# Changing a nanobody against an Arthrobacter HAD domain-containing protein

Target, a HAD domain-containing protein from Arthrobacter: MRKVSLYLDVDGVLCPFGAAGVTDWGTRWRMSNAGLLEVAYAGELVESLNTLSRTPGLRCVWLTSWEEMAPEYLCPAIGLAGREWPVLASSGPAGGEGWWKLRALQRDLEETAPDRAVWIDDQL

Starting nanobody, numbered sequentially along the chain: QVQLQESGGGLVQAGGSLRLSCAASGNTDGIKYMGWYRQAPGKEREFVAGIMRHHTYYADSVKGRFTISRDNAKNTVYLQMNSLKPEDTAVYYCAAADFREKKPYWGQGTQVTVSS

A model of the two together, with the target as the first chain:
């Protein structure tokens, strides 16, 4: 079985936030309270991700500034089946956003050695 | 255990400015998010602004007028409020989310009153 790792951000990907976060997700987006934050999300995208996450050989991974708040607060708020997804976090006083994410990604790739990796982030 | 202390509230004329501060103390290592919320008399508490790592978040009603910022060395977040309007009158609360906890920490609140 081919192994694929999917590395997923929240802001600008799953949840546009505020005026700067509104995207072309269509006209059917929803609001929910993810703990202290109210988030906007597209219900159809969440449903698609839930279906996709059941794919044999697919490993979904949080690579987001939300860190543990993504499985703990966001997932229950929007109905995303990502509570058990691994969370990659900074391991040092890294520089800008892309720098720490790239290092965390590289380390995970070395440890898990997937056949393919897909990285979804609006700041790439 | 985390304690949050707000300061900087007061009375200001419409069009004026205020800067709120929220200092976090105690075991702050797990704090990933800090934000400002407000409650006007007879209304529910509403989100104003928040900051998480490098991302800032704003309610539509305050975008362009309010700015949230963070002093990492002091574990303090600030809310710079410009172009204040009477409808901004409320008790402003600081809140913090710790990834190890299910419930957020809240400050005691600071009153902001904008006179016309």
């Amino acid at each position: 079985m081919r192994k694929v790792s999917l590395y997923l951000d929240v802001d600008g990907v799953l949840c546009p936030f505020g005026a700067a976060g509104v995207t072309d997700w269509g006209t059917r987006w929803r609001m929910s309270n993810a703990g202290l934050l109210e988030v906007a999300y597209a219900g159809e995208l969440v449903e698609s991700l839930n279906t996709l996450s059941r794919t044999p050989g697919l490993r979904c991974v949080w690579l987001t500034s939300w860190e543990e708040m993504a499985p703990e607060y966001l997932c229950p708020a929007i109905g995303l089946a990502g509570r058990e997804w691994p969370v990659l976090a900074s391991s040092g006083p890294a520089g800008g956003e892309g720098w720490w994410k790239l290092r965390a990604l590289q380390r995970d790739l070395e440890e898990t050695a997937p056949d393919r990796a897909v990285w979804i982030d609006d700041q790439l | 255990q985390v304690q949050l202390q707000e300061s900087g509230g007061g009375l200001v004329q419409a069009g004026g400015s205020l800067r709120l501060s929220c200092a976090a103390s105690g075991n702050t290592d797990g704090i990933k998010y800090m934000g400002w919320y407000r409650q006007a008399p007879g209304k529910e508490r509403e989100f104003v602004a928040g900051i998480m790592r490098h991302h800032t978040y704003y309610a539509d009603s305050v975008k362009g007028r309010f700015t949230i910022s963070r002093d990492n060395a002091k574990n303090t977040v600030y809310l710079q409020m410009n172009s204040l309007k009477p409808e901004d009158t409320a008790v402003y609360y600081c809140a913090a989310a710790d990834f190890r906890e299910k419930k957020p920490y809240w400050g005691q609140g600071t009153q902001v009153t904008v006179s016309s």

All structures and binding outcomes here are computational predictions, and none was measured.

## Round 1: K32Y and Y57F

K32Y in CDR1 and Y57F in CDR2 together rank lower than the starting design, which remains the incumbent. The binder's K32 forms a salt bridge with target E67, and its Y57 hydrogen-bonds to target D11. The variant, which cannot be placed reliably, gives up both the charge and the hydroxyl, so either loss could be responsible.

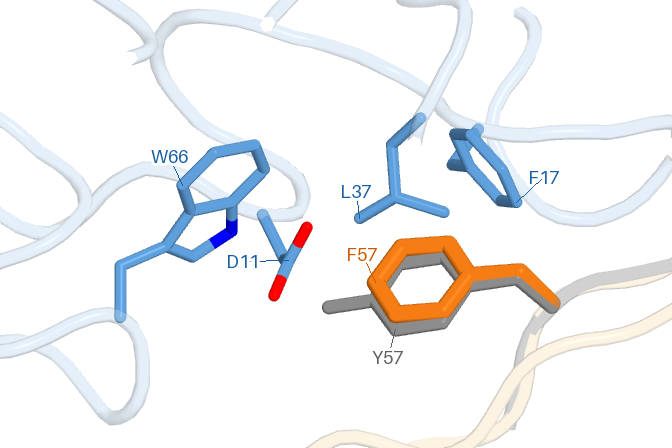
Y57F laid onto the earlier pose near target D11, F17, L37 and W66, with the old side chain gray, the new one orange and target residues blue. In every panel, a dashed line is a polar contact in that particular model; the text follows the consensus of the predictions, so the two can differ.

## Round 2: Y33K and D98E

Y33K in CDR1 with D98E in CDR3 is disfavored by the calculation. The binder's Y33 rests against target L36, L37 and M69, while D98 only grazes target Y73. No dependable pose emerges. Putting a charge on that hydrophobic patch seems the likelier problem, although the pair cannot separate the two effects.

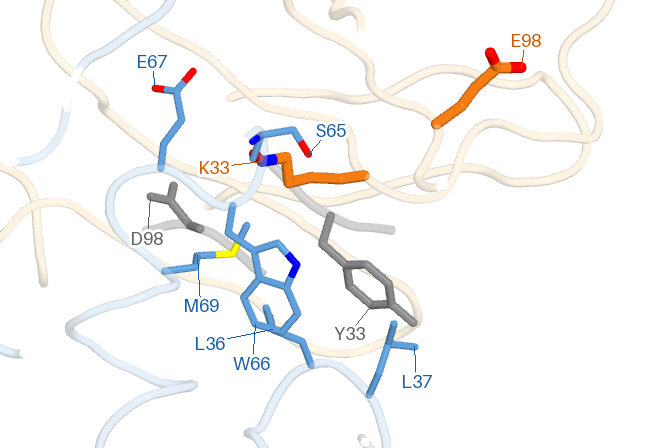
Y33K and D98E, with target L36, L37, W66 and M69 among the residues drawn.

## Round 3: F99Y and P104S

The CDR3 changes F99Y and P104S rank about level with the incumbent, which stays. Tyrosine lies against target E68 as phenylalanine did, and serine keeps proline's contact with target L36. Nearby, the binder's K102 gains packing on target E72, while its E101 loses a backbone hydrogen bond to target Y73. Both positions appear to tolerate some variation.

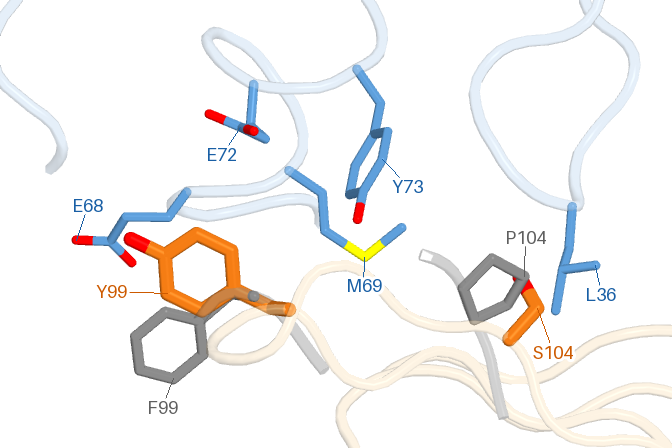
F99Y and P104S beside target L36, E68, M69, E72 and Y73.

## Round 4: M52H and R53F

Predicted affinity is lower with M52H and R53F, both in CDR2. In the incumbent, M52 fits against target S65, W66 and M69, and R53 pairs with target E67. The variant's placement is uncertain, perhaps because rings replace two flexible side chains and the salt bridge is no longer possible.

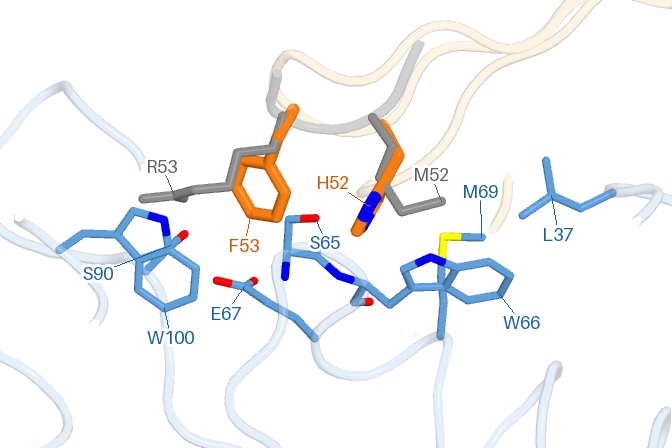
M52H and R53F near target S65, W66, E67 and M69.

## Round 5: Y57P and D98N

Y57P with D98N ranks worse. The binder's Y57 covers target F17 and L37 as well as bonding to D11, whereas D98 has little contact to lose. The calculation finds no convincing arrangement for the variant. Proline offers neither an aromatic face nor a hydroxyl and constrains the backbone, making it the more plausible cause.

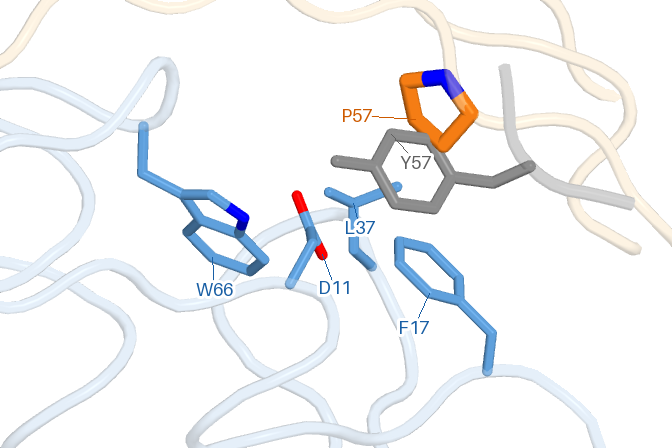
Y57P near target D11, F17, L37 and W66.

## Round 6: M52L and H54Y

The CDR2 pair M52L and H54Y is predicted to be harmful. The binder's M52 sits against target W66 and its neighbors, while H54 just brushes target E97. Leucine stays hydrophobic but branches, and tyrosine needs more room than histidine. Either could spoil the fit, but there is no trustworthy pose to show it.

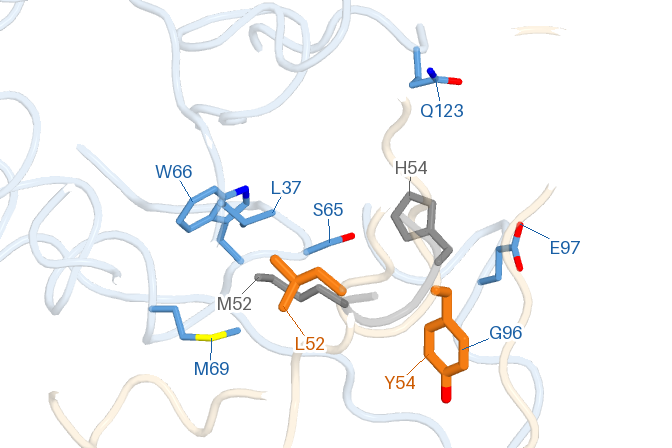
M52L and H54Y, with target S65, W66, M69 and E97 nearby.

## Round 7: H55K and D98E

H55K in CDR2 with D98E in CDR3 ranks higher and becomes the incumbent. Where histidine hydrogen-bonded to target D11, lysine makes a salt bridge, a natural match for a carboxylate. The binder's E98 adds a backbone hydrogen bond to target Y73.

Elsewhere, the binder's H54 bonds to target S90, and its R53 leaves target S65 and W100 for the backbone of G92. The gain belongs to the pair, but D98E's presence here strengthens the suspicion that Y33K caused the trouble in round 2.

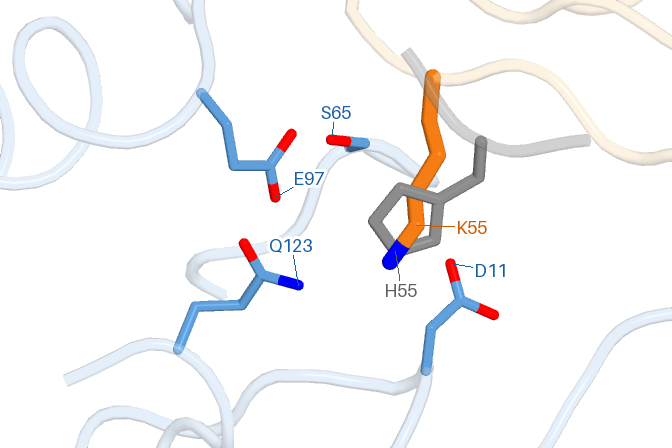
H55K with target D11, S65, E97 and Q123.

## Round 8: Y33P and Y57K

Y33P with Y57K ranks far lower than the new incumbent. The binder's Y33 lies on target L36 and L37, and its Y57 now hydrogen-bonds to both D11 and W66 of the target. Without these tyrosines, no credible complex is found. Lysine might seem suited to target D11, but it probably cannot supply the shape of an aromatic ring.

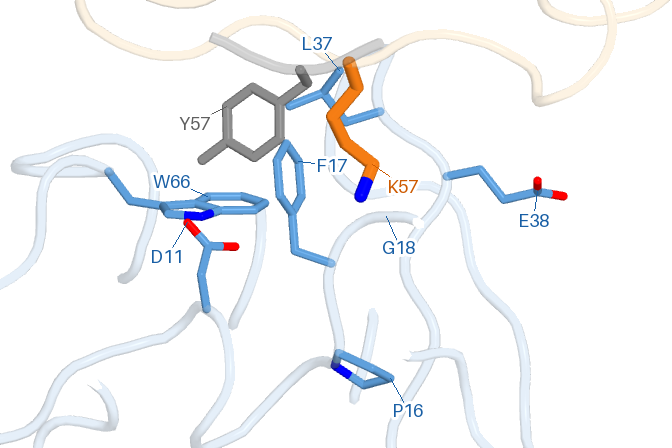
Y57K near target D11, F17, G18 and W66.

## Round 9: A59P and E101R

The calculation disfavors A59P in CDR2 combined with E101R in CDR3. The binder loses a faint touch between position 59 and target A20, while R101 preserves the backbone hydrogen bond to target Y73. The binder's K102 even ceases to sit near the like-charged target R83. These contacts do not explain the drop.

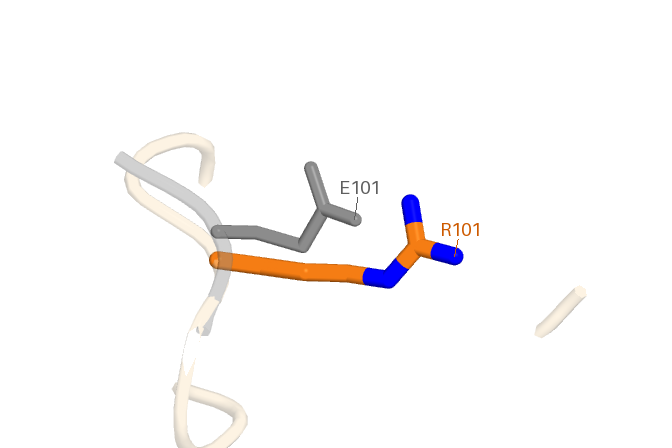
E101R, with no target residue close enough to be drawn.

## Round 10: Y33E and F99L

Y33E and F99L together rank worse. Glutamate hydrogen-bonds to the backbone of target L36, and leucine extends the packing at position 99 from target E68 to M69 and E72. However, the binder shifts: its framework Y37 stops packing on target L36, and its R53 and H54 lose their bonds to target G92 and S90. The new contacts apparently fail to repay those losses and the cost of a charge among hydrophobic residues.

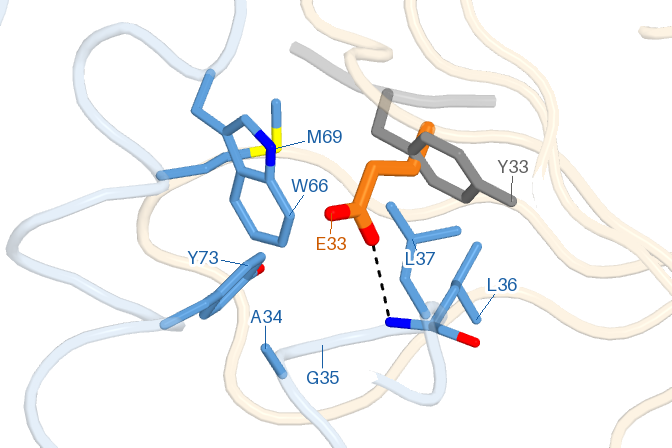
Y33E beside target L36, L37, M69 and Y73.

## Round 11: M52L and K55R

Predicted affinity is much lower with M52L and K55R. The incumbent's M52 leans on target W66 and its K55 pairs with target D11, but the variant has no well-defined position. Both changes preserve chemical class, which suggests that shape matters here too. M52L also appeared in round 6, though never alone.

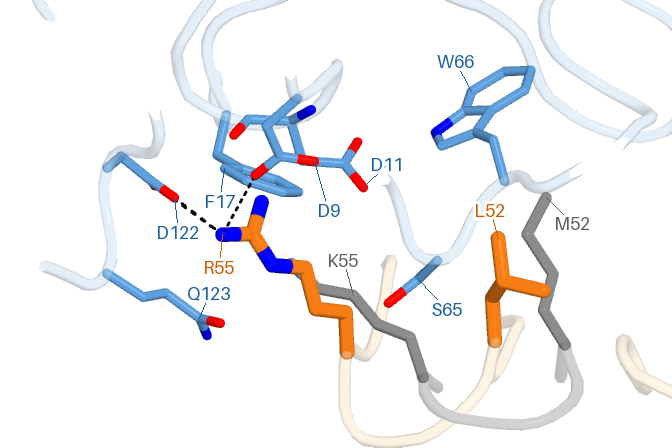
M52L and K55R near target D9, D11, S65 and W66.

## Round 12: H54Y and R100P

H54Y with the CDR3 change R100P is strongly disfavored. By now the binder's H54 is well engaged, bonding to target S90 and the backbone of G95 and G96 while touching A94 and W100. The binder's R100 has no lasting target contact. The variant cannot be positioned with confidence, possibly because tyrosine crowds the histidine's site or proline distorts CDR3.

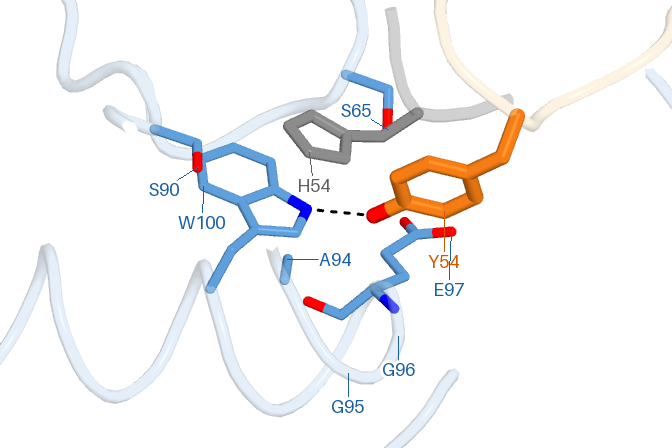
H54Y near target S90, A94, G95, G96 and W100.

## Round 13: K32R and E101S

K32R with E101S is favored by the calculation, and both are carried forward. Arginine keeps lysine's salt bridges to target E67 and E68 and its contact with M69, and adds packing on E67. Serine retains the backbone hydrogen bond to target Y73. Arginine's broad charged group may suit this acidic patch, and removing a negative charge from CDR3 may also help.

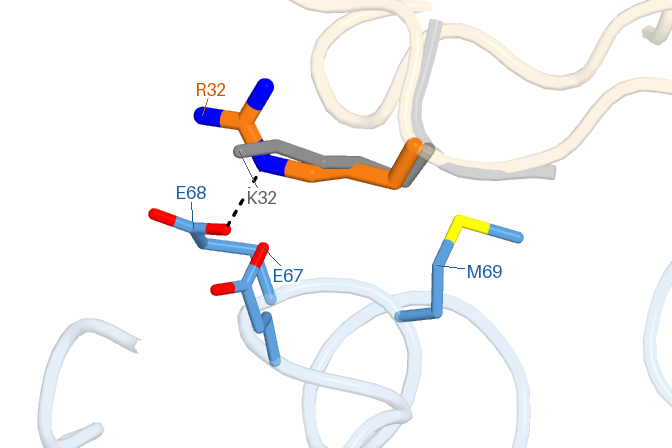
K32R with target E67, E68 and M69.

## Round 14: R32F and M52N

R32F and M52N rank much worse than the incumbent, and the resulting complex is uncertain. Phenylalanine cannot reproduce R32's salt bridges with target E67 and E68. Asparagine is shorter and more polar than M52, which nestles against target S65 and W66. Each change plausibly removes something the interface relies on.

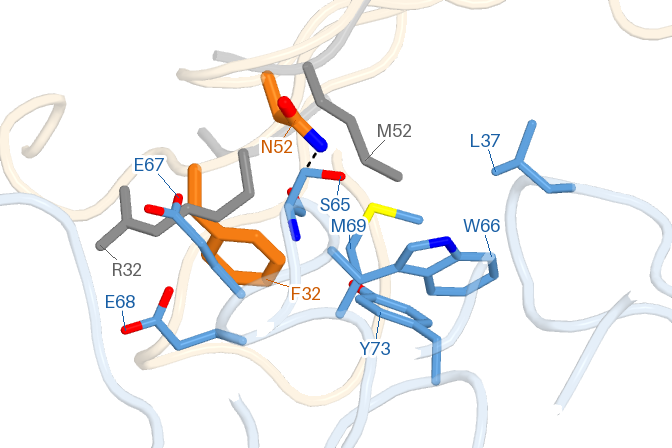
R32F and M52N near target S65, W66, E67, E68 and M69.

## Round 15: Y33E and A96Y

Y33E paired with A96Y in CDR3 is predicted to be very harmful. The incumbent's Y33 covers target L36 and L37, and its A96 scarcely reaches L36. Y33E still allowed a pose in round 10, but no reliable one appears here. The bulky tyrosine may add a problem of its own, although the surrounding sequence also differs.

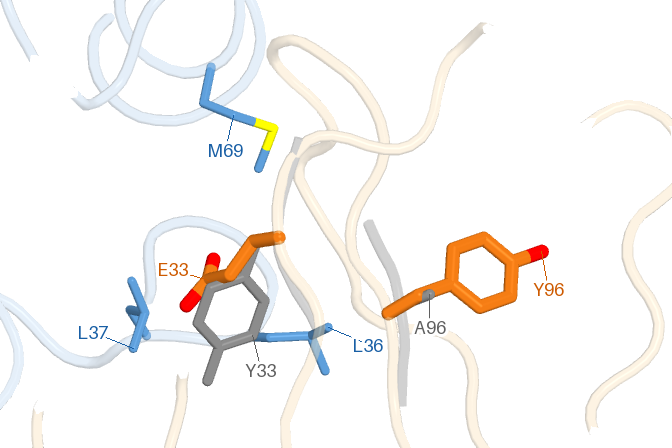
Y33E and A96Y laid onto the earlier pose near target L36, L37 and M69.

## Round 16: M52Q and Y57V

With M52Q and Y57V, the design ranks far lower and lacks a convincing pose. Glutamine approximates methionine's length but brings a polar amide to target S65 and W66. Valine cannot make Y57's side-chain hydrogen bond to target D11. Every replacement at either position has accompanied a lower rank, though always alongside another change.

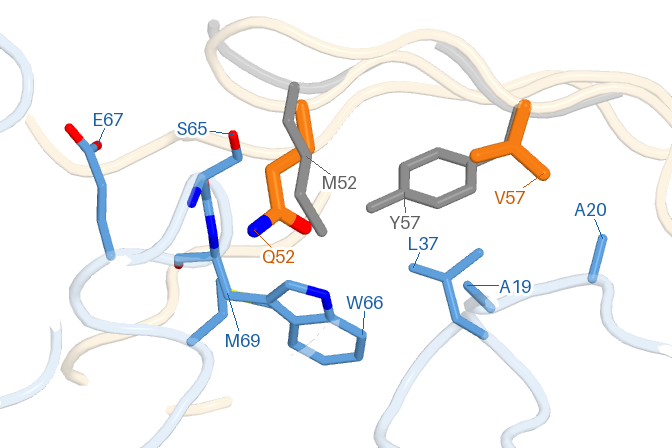
M52Q and Y57V laid onto the earlier pose near target L37, S65, W66 and M69.

## Round 17: T56P and P104I

T56P in CDR2 with P104I in CDR3 ranks better and takes over as the incumbent. Proline at 104 touched only target L36, whereas isoleucine also reaches G35 and Y73, probably covering this hydrophobic surface more fully. Position 56 has no persistent target contact before or after, so any effect is presumably through loop shape.

The binder's R53 gains a salt bridge to target E67 as its R32 loses one, and its S101 gives up the bond to target Y73. Neither change can take the credit alone.

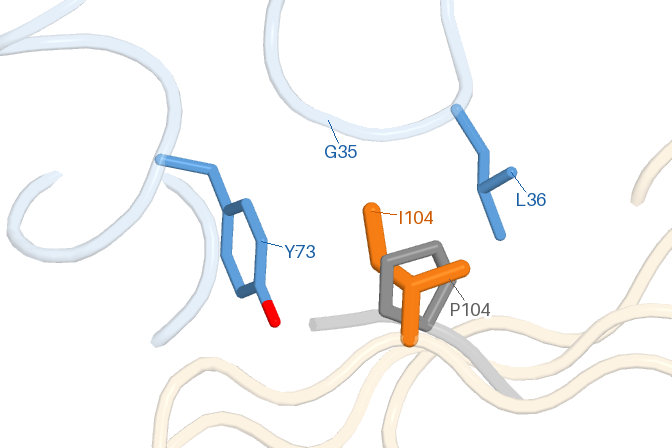
P104I with target G35, L36 and Y73.

## The resulting design

The best design carries K32R, H55K, T56P, D98E, E101S and P104I. It ranks far higher than the start, and its interface is predicted with confidence.

Final sequence: QVQLQESGGGLVQAGGSLRLSCAASGNTDGIRYMGWYRQAPGKEREFVAGIMRHKPYYADSVKGRFTISRDNAKNTVYLQMNSLKPEDTAVYYCAAAEFRSKKIYWGQGTQVTVSS

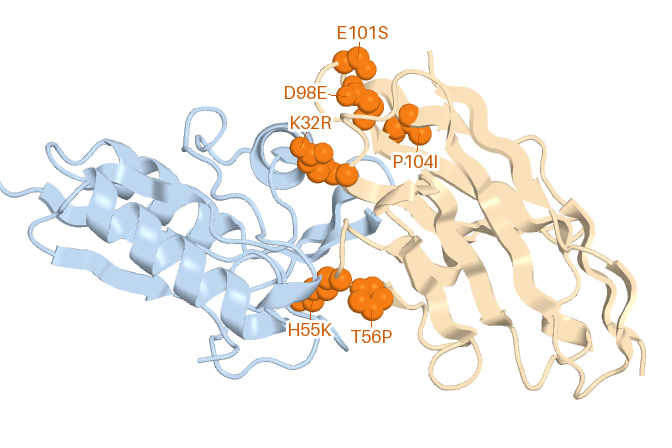
The whole final complex, with the target pale blue, the binder pale orange and side chains that differ from the start as orange spheres.

## What this target wants from a binder

The predictions favor hydrophobic cover for target L36, L37 and M69. The binder supplies it through Y33, framework residues Y37, F47 and W106, and A95, A97 and I104 in CDR3. Its M52 adds a flexible, unbranched side chain against target S65 and W66.

Around this patch, they favor positive charges facing the target's acidic residues: binder R32 with target E68, R53 with E67, K55 with D11 and K102 with E72. The binder's Y57 provides a ring against target F17 and hydrogen bonds to D11 and W66. Its CDR3 holds target Y73 through backbone hydrogen bonds at 98, 102 and 103.

Since every change was tested in a pair, the cautions are inferences. The predictions argue against charge or proline at binder position 33, aromatic residues at 32, tyrosine at 54, and replacing M52 or Y57. They also suggest that a residue of the same chemical class, such as arginine for K55, cannot be assumed to fit.